Interviewer: The target is a DUF3343 domain-containing protein from Eubacteriales: MEKFMFIAFRSREHTVKFFEEMRSRGIVGTVINTPREAEAGCGLSVRFSPRQKNAVLSILERHGFSSFIGVFEATATDGKRFVRPA

The starting nanobody, numbered sequentially like the target, is: QVQLQESGGGLVQAGGSLRLSCAASGQTLSTYTVGWFRQAPGKEREFVALIWKGGSFTYYADSVQGRFTISRDNAETTVYLQMNSLKPEDTAVYYCAAVRGFGGVLARFFEYWGQGTQVTVSS

Predicted starting complex, target first:
């Protein structure tokens, strides 16, 4: 069983900017296509470990991103993925 | 089970202001993310604003950014939507919604919903 979190944005540019801010702070993450299971439209998201949740969310609190959609939690088991709002 | 009630709606002239309130029966909203949505006749319900549990993050739809402010009272029992510089386009039924998670801009993020309060902005 594998758990991860992701933040979805409508704007590719905002997703990349958020990811770069994470990297500048030494926070590990990746850019992914927004999972279909989130039902949040087409777009990009930043994936990160739940252990880094507070650090990642503090970026959102300090920088304001106008295309924010939501924060999600995902569980992956045996090729199946369950996604819910975090 | 959370039962939400909105109040503060009404009729106002364009350029005016209203403050909406959202409260839960017999409990605080301190551990809930609260959002405001609105629905005009013939349109789909749309996101207006949210405030995370803990109160430090707020987020607004582009159409209301700079005019509306979401906040909590000091006791975190009531969530407000201060609506300034109102326009006829803001006319809608406004709904308060709550969830224990962090929520987001989509209605399906929210588990509990109020009955709605009418806001009408005349030109």

Designer: All structures and binding effects here are computed rather than measured, so they may be mistaken.

Interviewer: Is swapping V105I and F110M in the nanobody's CDR3 favourable? V105 touches target F68 and I69, while F110 has no steady contact.

Designer: Yes, highly favourable in the prediction, so this becomes the baseline. I105 keeps the packing and backbone hydrogen bond with target I69, and M110 makes no lasting contact. Binder F109 trades target G70 for A38, and binder F102 loses a backbone bond. These contacts don't explain so large a gain.

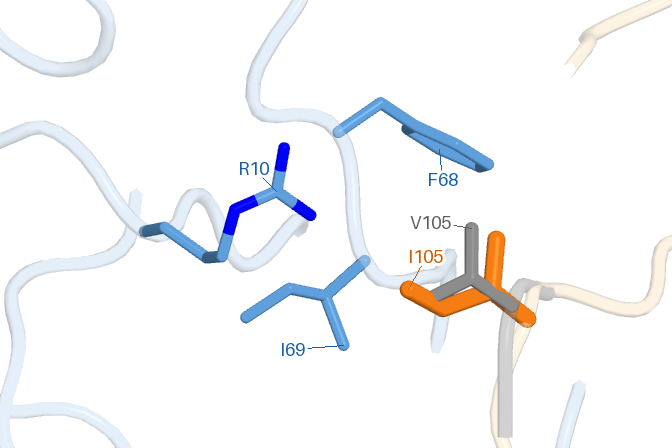
V105I beside target R10, F68 and I69, with the old side chain gray, the new orange and target residues blue. Dashes in these pictures mark polar contacts in a single prediction; only those that persist from model to model count as bonds in the text.

Interviewer: Should we expect improvement from S56T with R108G? S56, in CDR2, hydrogen-bonds to target E61; R108 salt-bridges target E39 and bonds to the A38 backbone.

Designer: No, expect a steep decline. T56 only grazes target E61, and G108 holds nothing. Losing polar links to both glutamates probably accounts for it.

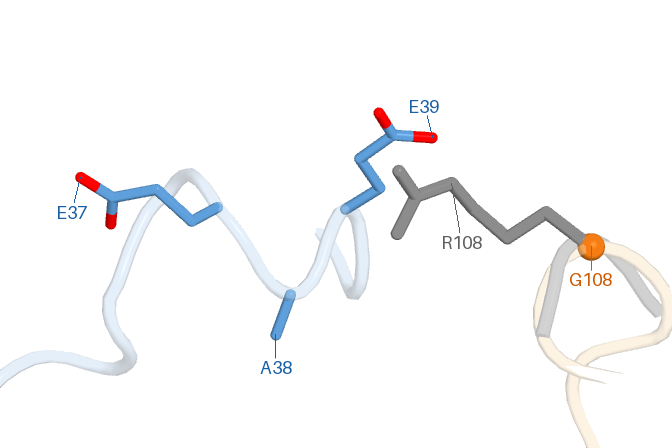
R108G beside target E37, A38 and E39.

Interviewer: Does I105V with E111D enhance affinity? I105 holds target I69, and E111 has no steady partner.

Designer: No, predicted affinity is comparable, so the baseline stays. Valine keeps the same packing and backbone bond, and D111 also lacks a partner. Isoleucine's extra carbon seems dispensable here.

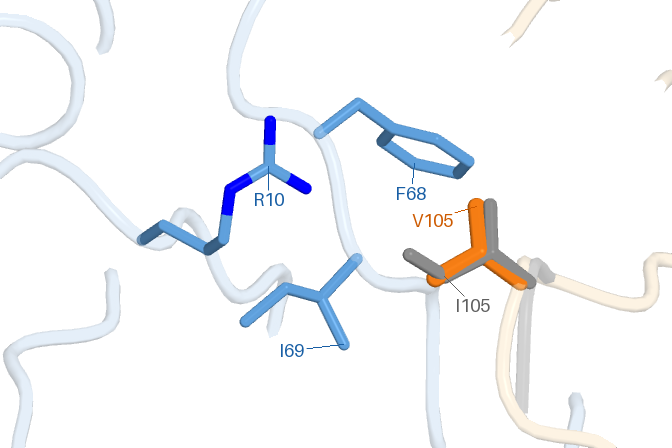
I105V beside target R10, F68 and I69.

Interviewer: What do F102Y and G104Q in CDR3 do to the complex? F102 rests on target L57 and A86; G104 skims target F68, I69 and G70.

Designer: They weaken it greatly in the model. Y102 keeps both partners and adds a backbone bond to target A86, while Q104 reaches target G70 and F72. The contacts don't explain the drop, though the loop may need glycine's flexibility.

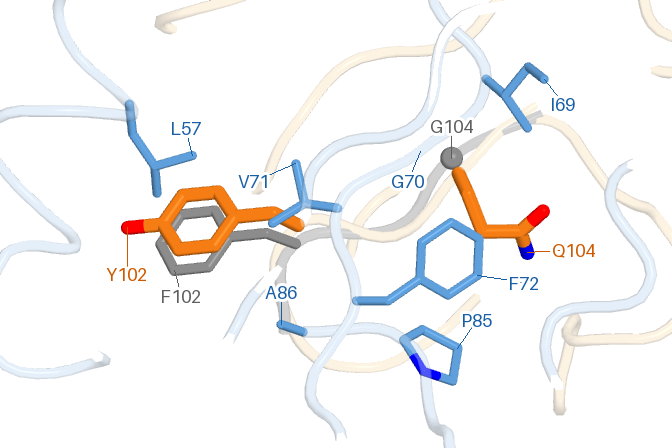
F102Y and G104Q near target L57, G70, F72 and A86.

Interviewer: Is Y59Q with G104L favourable? Y59, in CDR2, lies against target S66 and F68 and hydrogen-bonds to their backbones; G104 skims target F68 through G70.

Designer: No, it's predicted to be very unfavourable, and the nanobody has no reliable placement. Removing the ring or crowding the glycine site could each be responsible.

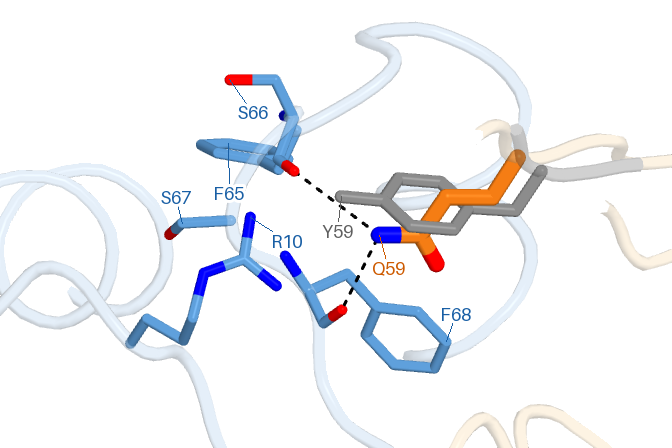
Y59Q near target F65, S66, S67 and F68.

Interviewer: Would F57W with L106Y improve things? F57, in CDR2, covers target L60, E61 and F68; L106, in CDR3, touches target A40 and I69.

Designer: No, expect a sharp decline. The model can't settle on an arrangement, so there are no contacts to interpret. One or both larger side chains may not fit.

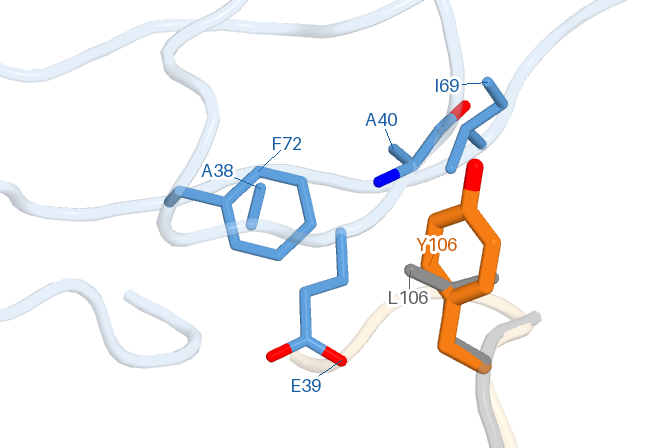
L106Y, overlaid on the baseline's pose, near target A40 and I69.

Interviewer: Does S56Q with F109Y raise affinity? S56 bonds to target E61, and F109 sits against target A38, F72 and P85.

Designer: No, computed affinity is much diminished. Q56 hardly meets target E61, and Y109 trades target A38 for I69. New backbone bonds appear, but binder Y59 and R108 lose theirs to target F68 and A38. The missing E61 bond may contribute.

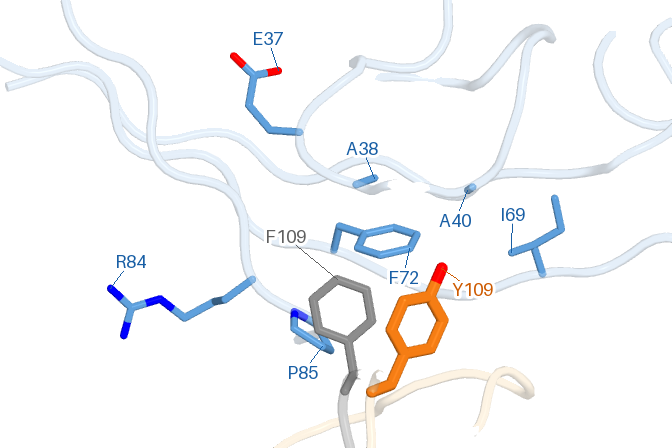
F109Y near target A38, I69, F72 and P85.

Interviewer: How do F57P and F102W affect the complex? F57 contacts target L60, E61 and F68, and F102 contacts target L57 and A86.

Designer: The prediction is a far weaker complex. W102 adds target K53 and V71, but P57 misses target F68, and binder S56 and Y59 each lose a hydrogen bond. Proline may distort CDR2 more than the larger ring can offset.

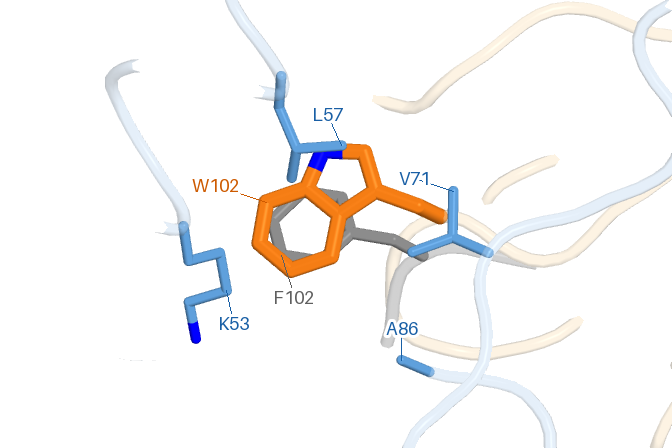
F102W among target K53, L57, V71 and A86.

Interviewer: Is W52L with F57M a favourable change to CDR2? W52 lies on target L57, L60 and V71, beside F57 on target L60, E61 and F68.

Designer: No, the model finds it strongly unfavourable. L52 makes only glancing contact, M57 shifts to target E61, R62 and H63, and binder S56 lets go of E61. Both replacements are hydrophobic, so this patch probably also needs the rings' breadth.

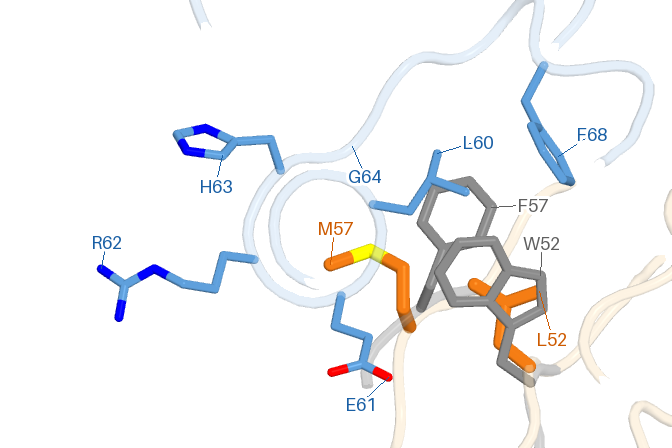
F57M and W52L near target L60, E61, R62 and F68, with the old binder overlaid on the new pose.

Interviewer: Should W52Q with Y59I help? W52 covers that hydrophobic patch, and Y59 bonds to the backbones of target S66 and F68.

Designer: No, expect a large decline. Q52 just brushes target L60 and F68. I59 still touches target F68 but has no hydroxyl for hydrogen bonding. Both the lost packing and the lost bonds likely matter.

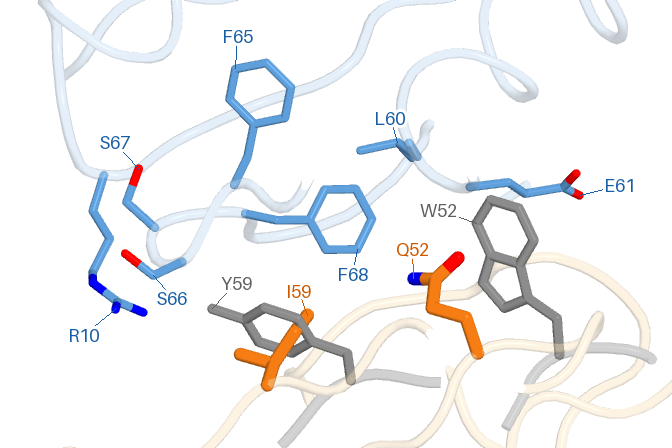
Y59I and W52Q near target L60, S66 and F68.

Interviewer: Is affinity enhanced by F102H with G103N? F102 leans on target L57 and A86, while G103 scarcely reaches target F68 and P85.

Designer: No, it's predicted to fall a long way. H102 loses target L57, and N103 meets target V71 while binder W52 loses it. Polar side chains may suit this greasy surface poorly.

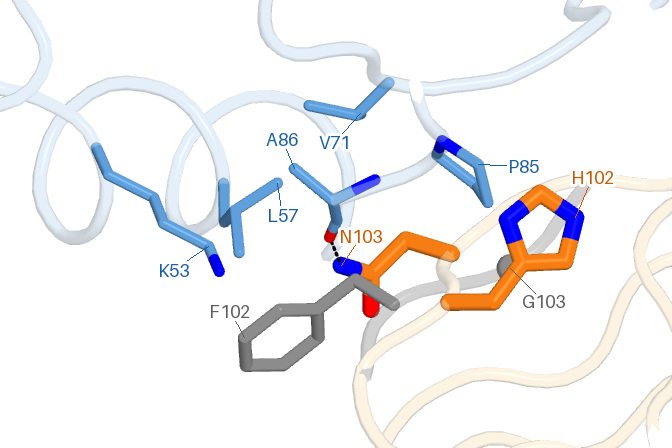
F102H and G103N near target L57, V71, P85 and A86.

Interviewer: What do R108S and M110W do to binding strength? R108 engages target A38 and E39; M110 has no steady contact.

Designer: They weaken it, by the prediction. S108 only grazes target P85, W110 finds no partner, and binder F109 loses target A38. Serine is probably too short to reach target E39.

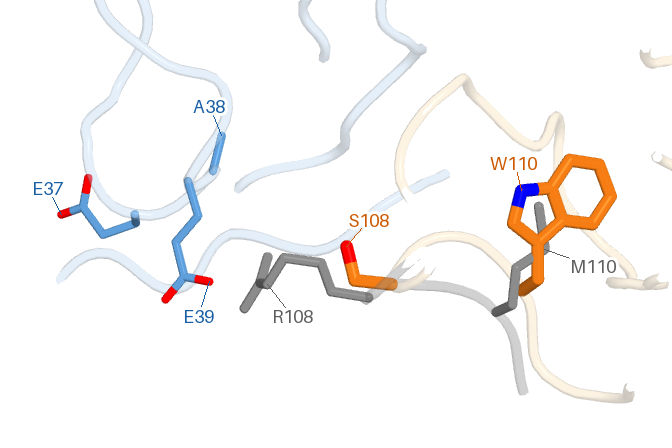
R108S and M110W, with target E37, A38 and E39.

Interviewer: Is G101S with G104R favourable? These CDR3 glycines lightly touch the target, G101 at A86 and G104 at F68 through G70.

Designer: No, the computed effect is very unfavourable, with no dependable bound arrangement. Added side chains may crowd the loop or prevent its bend.

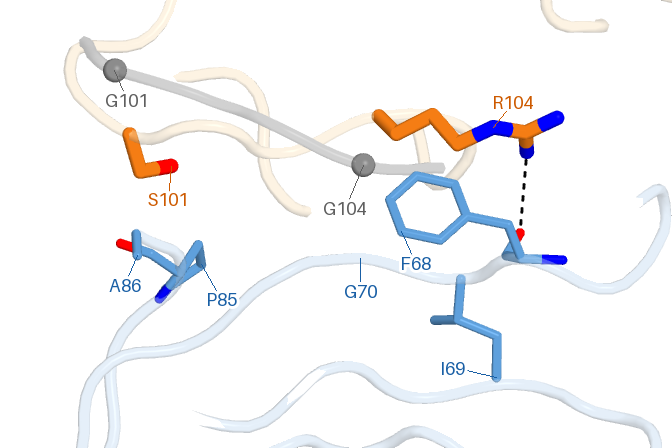
G104R and G101S near target F68, I69, G70 and A86.

Interviewer: Should we expect gains from R108H with F109W? R108 bonds to target A38 and salt-bridges E39; F109 touches target A38, F72 and P85.

Designer: Yes, improvement is expected, and this becomes the baseline. H108 replaces the salt bridge with a hydrogen bond to target E39. W109 keeps the old partners, adds target R84 and bonds to the A38 backbone. Tryptophan's broad ring and NH donor plausibly suit this site, though the swaps aren't separated.

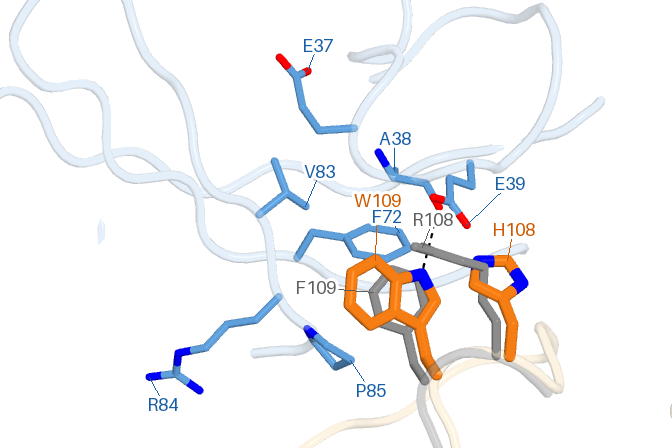
F109W and R108H near target A38, E39, F72, R84 and P85.

Interviewer: Does L50M with G104A increase affinity? L50, in CDR2, barely meets target F68, and G104 skims target F68 through G70.

Designer: No, modelled affinity drops sharply. M50 has no steady contact, A104 touches target F72, and binder W52 and S56 lose target V71 and E61. Perhaps even a methyl at 104 shifts the fit, but M50 could share the blame.

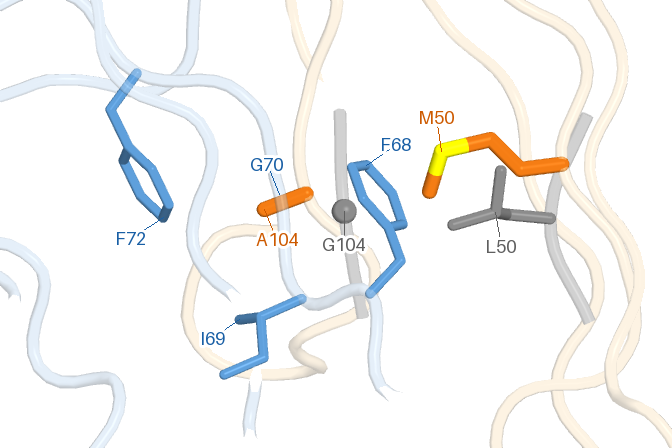
G104A and L50M near target F68, I69, G70 and F72.

Interviewer: What happens to the complex with F57V and W109M? F57 spans target L60, E61 and F68; W109 holds target A38, F72, R84 and P85.

Designer: It's predicted to weaken. V57 keeps only target E61, and M109 only target F72 and P85, with no bond to A38. Smaller side chains apparently cover too little of these surfaces.

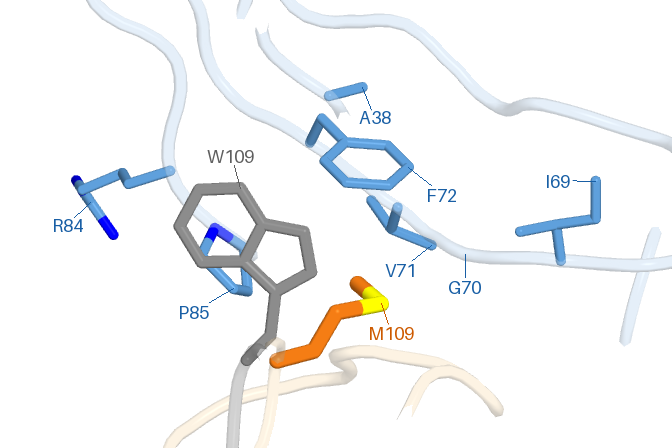
W109M near target A38, F72, R84 and P85.

Interviewer: Is F57V with Y59Q favourable? Both old rings rest on target F68, and Y59 also bonds to the target backbone.

Designer: No, markedly unfavourable in the model. V57 retains target L60 and E61, and Q59 bonds to the target S66 backbone, but neither holds F68. That suggests the aromatic cluster around target F68 matters.

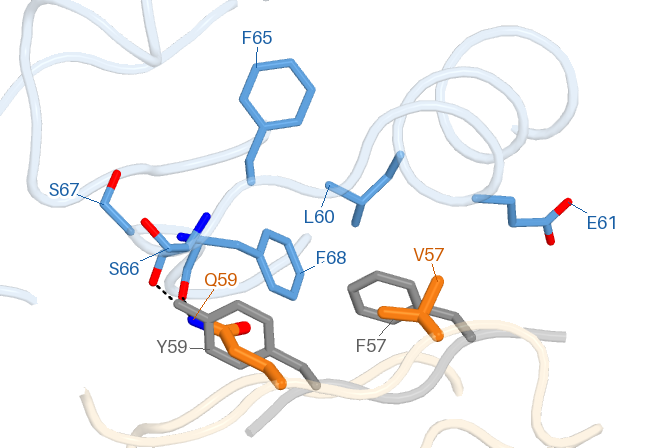
Y59Q and F57V near target L60, E61, S66 and F68.

Interviewer: Would L50F with G103S improve the binder? L50 and G103 each just graze target F68.

Designer: No, expect a major decline. F50 now presses on target F68 and S103 on target P85, but binder W52 loses target V71 and binder S56 loses E61. The added bulk may displace more useful contacts.

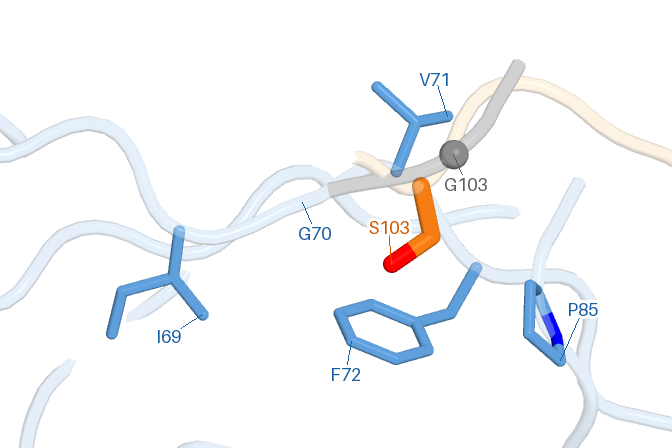
G103S near target G70, V71, F72 and P85.

Interviewer: Which design comes out best overall?

Designer: The one carrying V105I, R108H, F109W and F110M, predicted to be far better than the start, with a confidently modelled interface: QVQLQESGGGLVQAGGSLRLSCAASGQTLSTYTVGWFRQAPGKEREFVALIWKGGSFTYYADSVQGRFTISRDNAETTVYLQMNSLKPEDTAVYYCAAVRGFGGILAHWMEYWGQGTQVTVSS

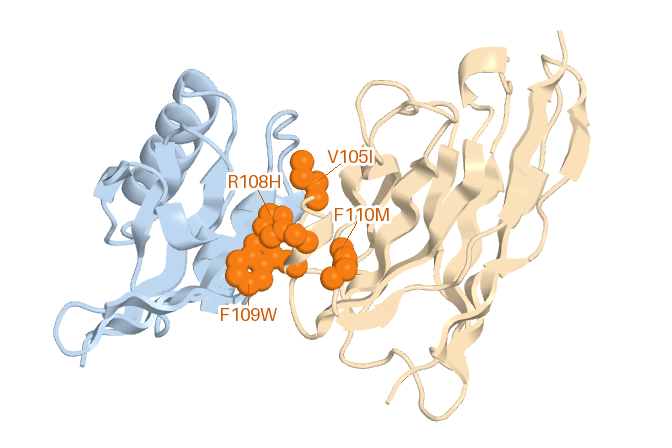
The final complex, with the target pale blue, the binder pale orange and changed side chains as orange spheres.

Interviewer: What does this target want from a binder?

Designer: The predictions favour aromatic rings over its hydrophobic face: binder W52 on target L57, L60 and V71, F57 and Y59 around target F68, and F102 on target L57 and A86. Binder W109 suits the site between target A38, F72, R84 and P85.

They also favour hydrogen bonds at the edges: binder S56 to target E61, Y59 to the target backbone, and histidine or arginine at 108 to target E39. Isoleucine or valine at binder 105 keeps the backbone bond to target I69, with binder L106 packed alongside.

They disfavour replacing the CDR2 rings, shortening 108 to glycine or serine, and adding side chains at binder glycines 101, 103 and 104. Since the swaps come in pairs, each single-position preference remains an inference.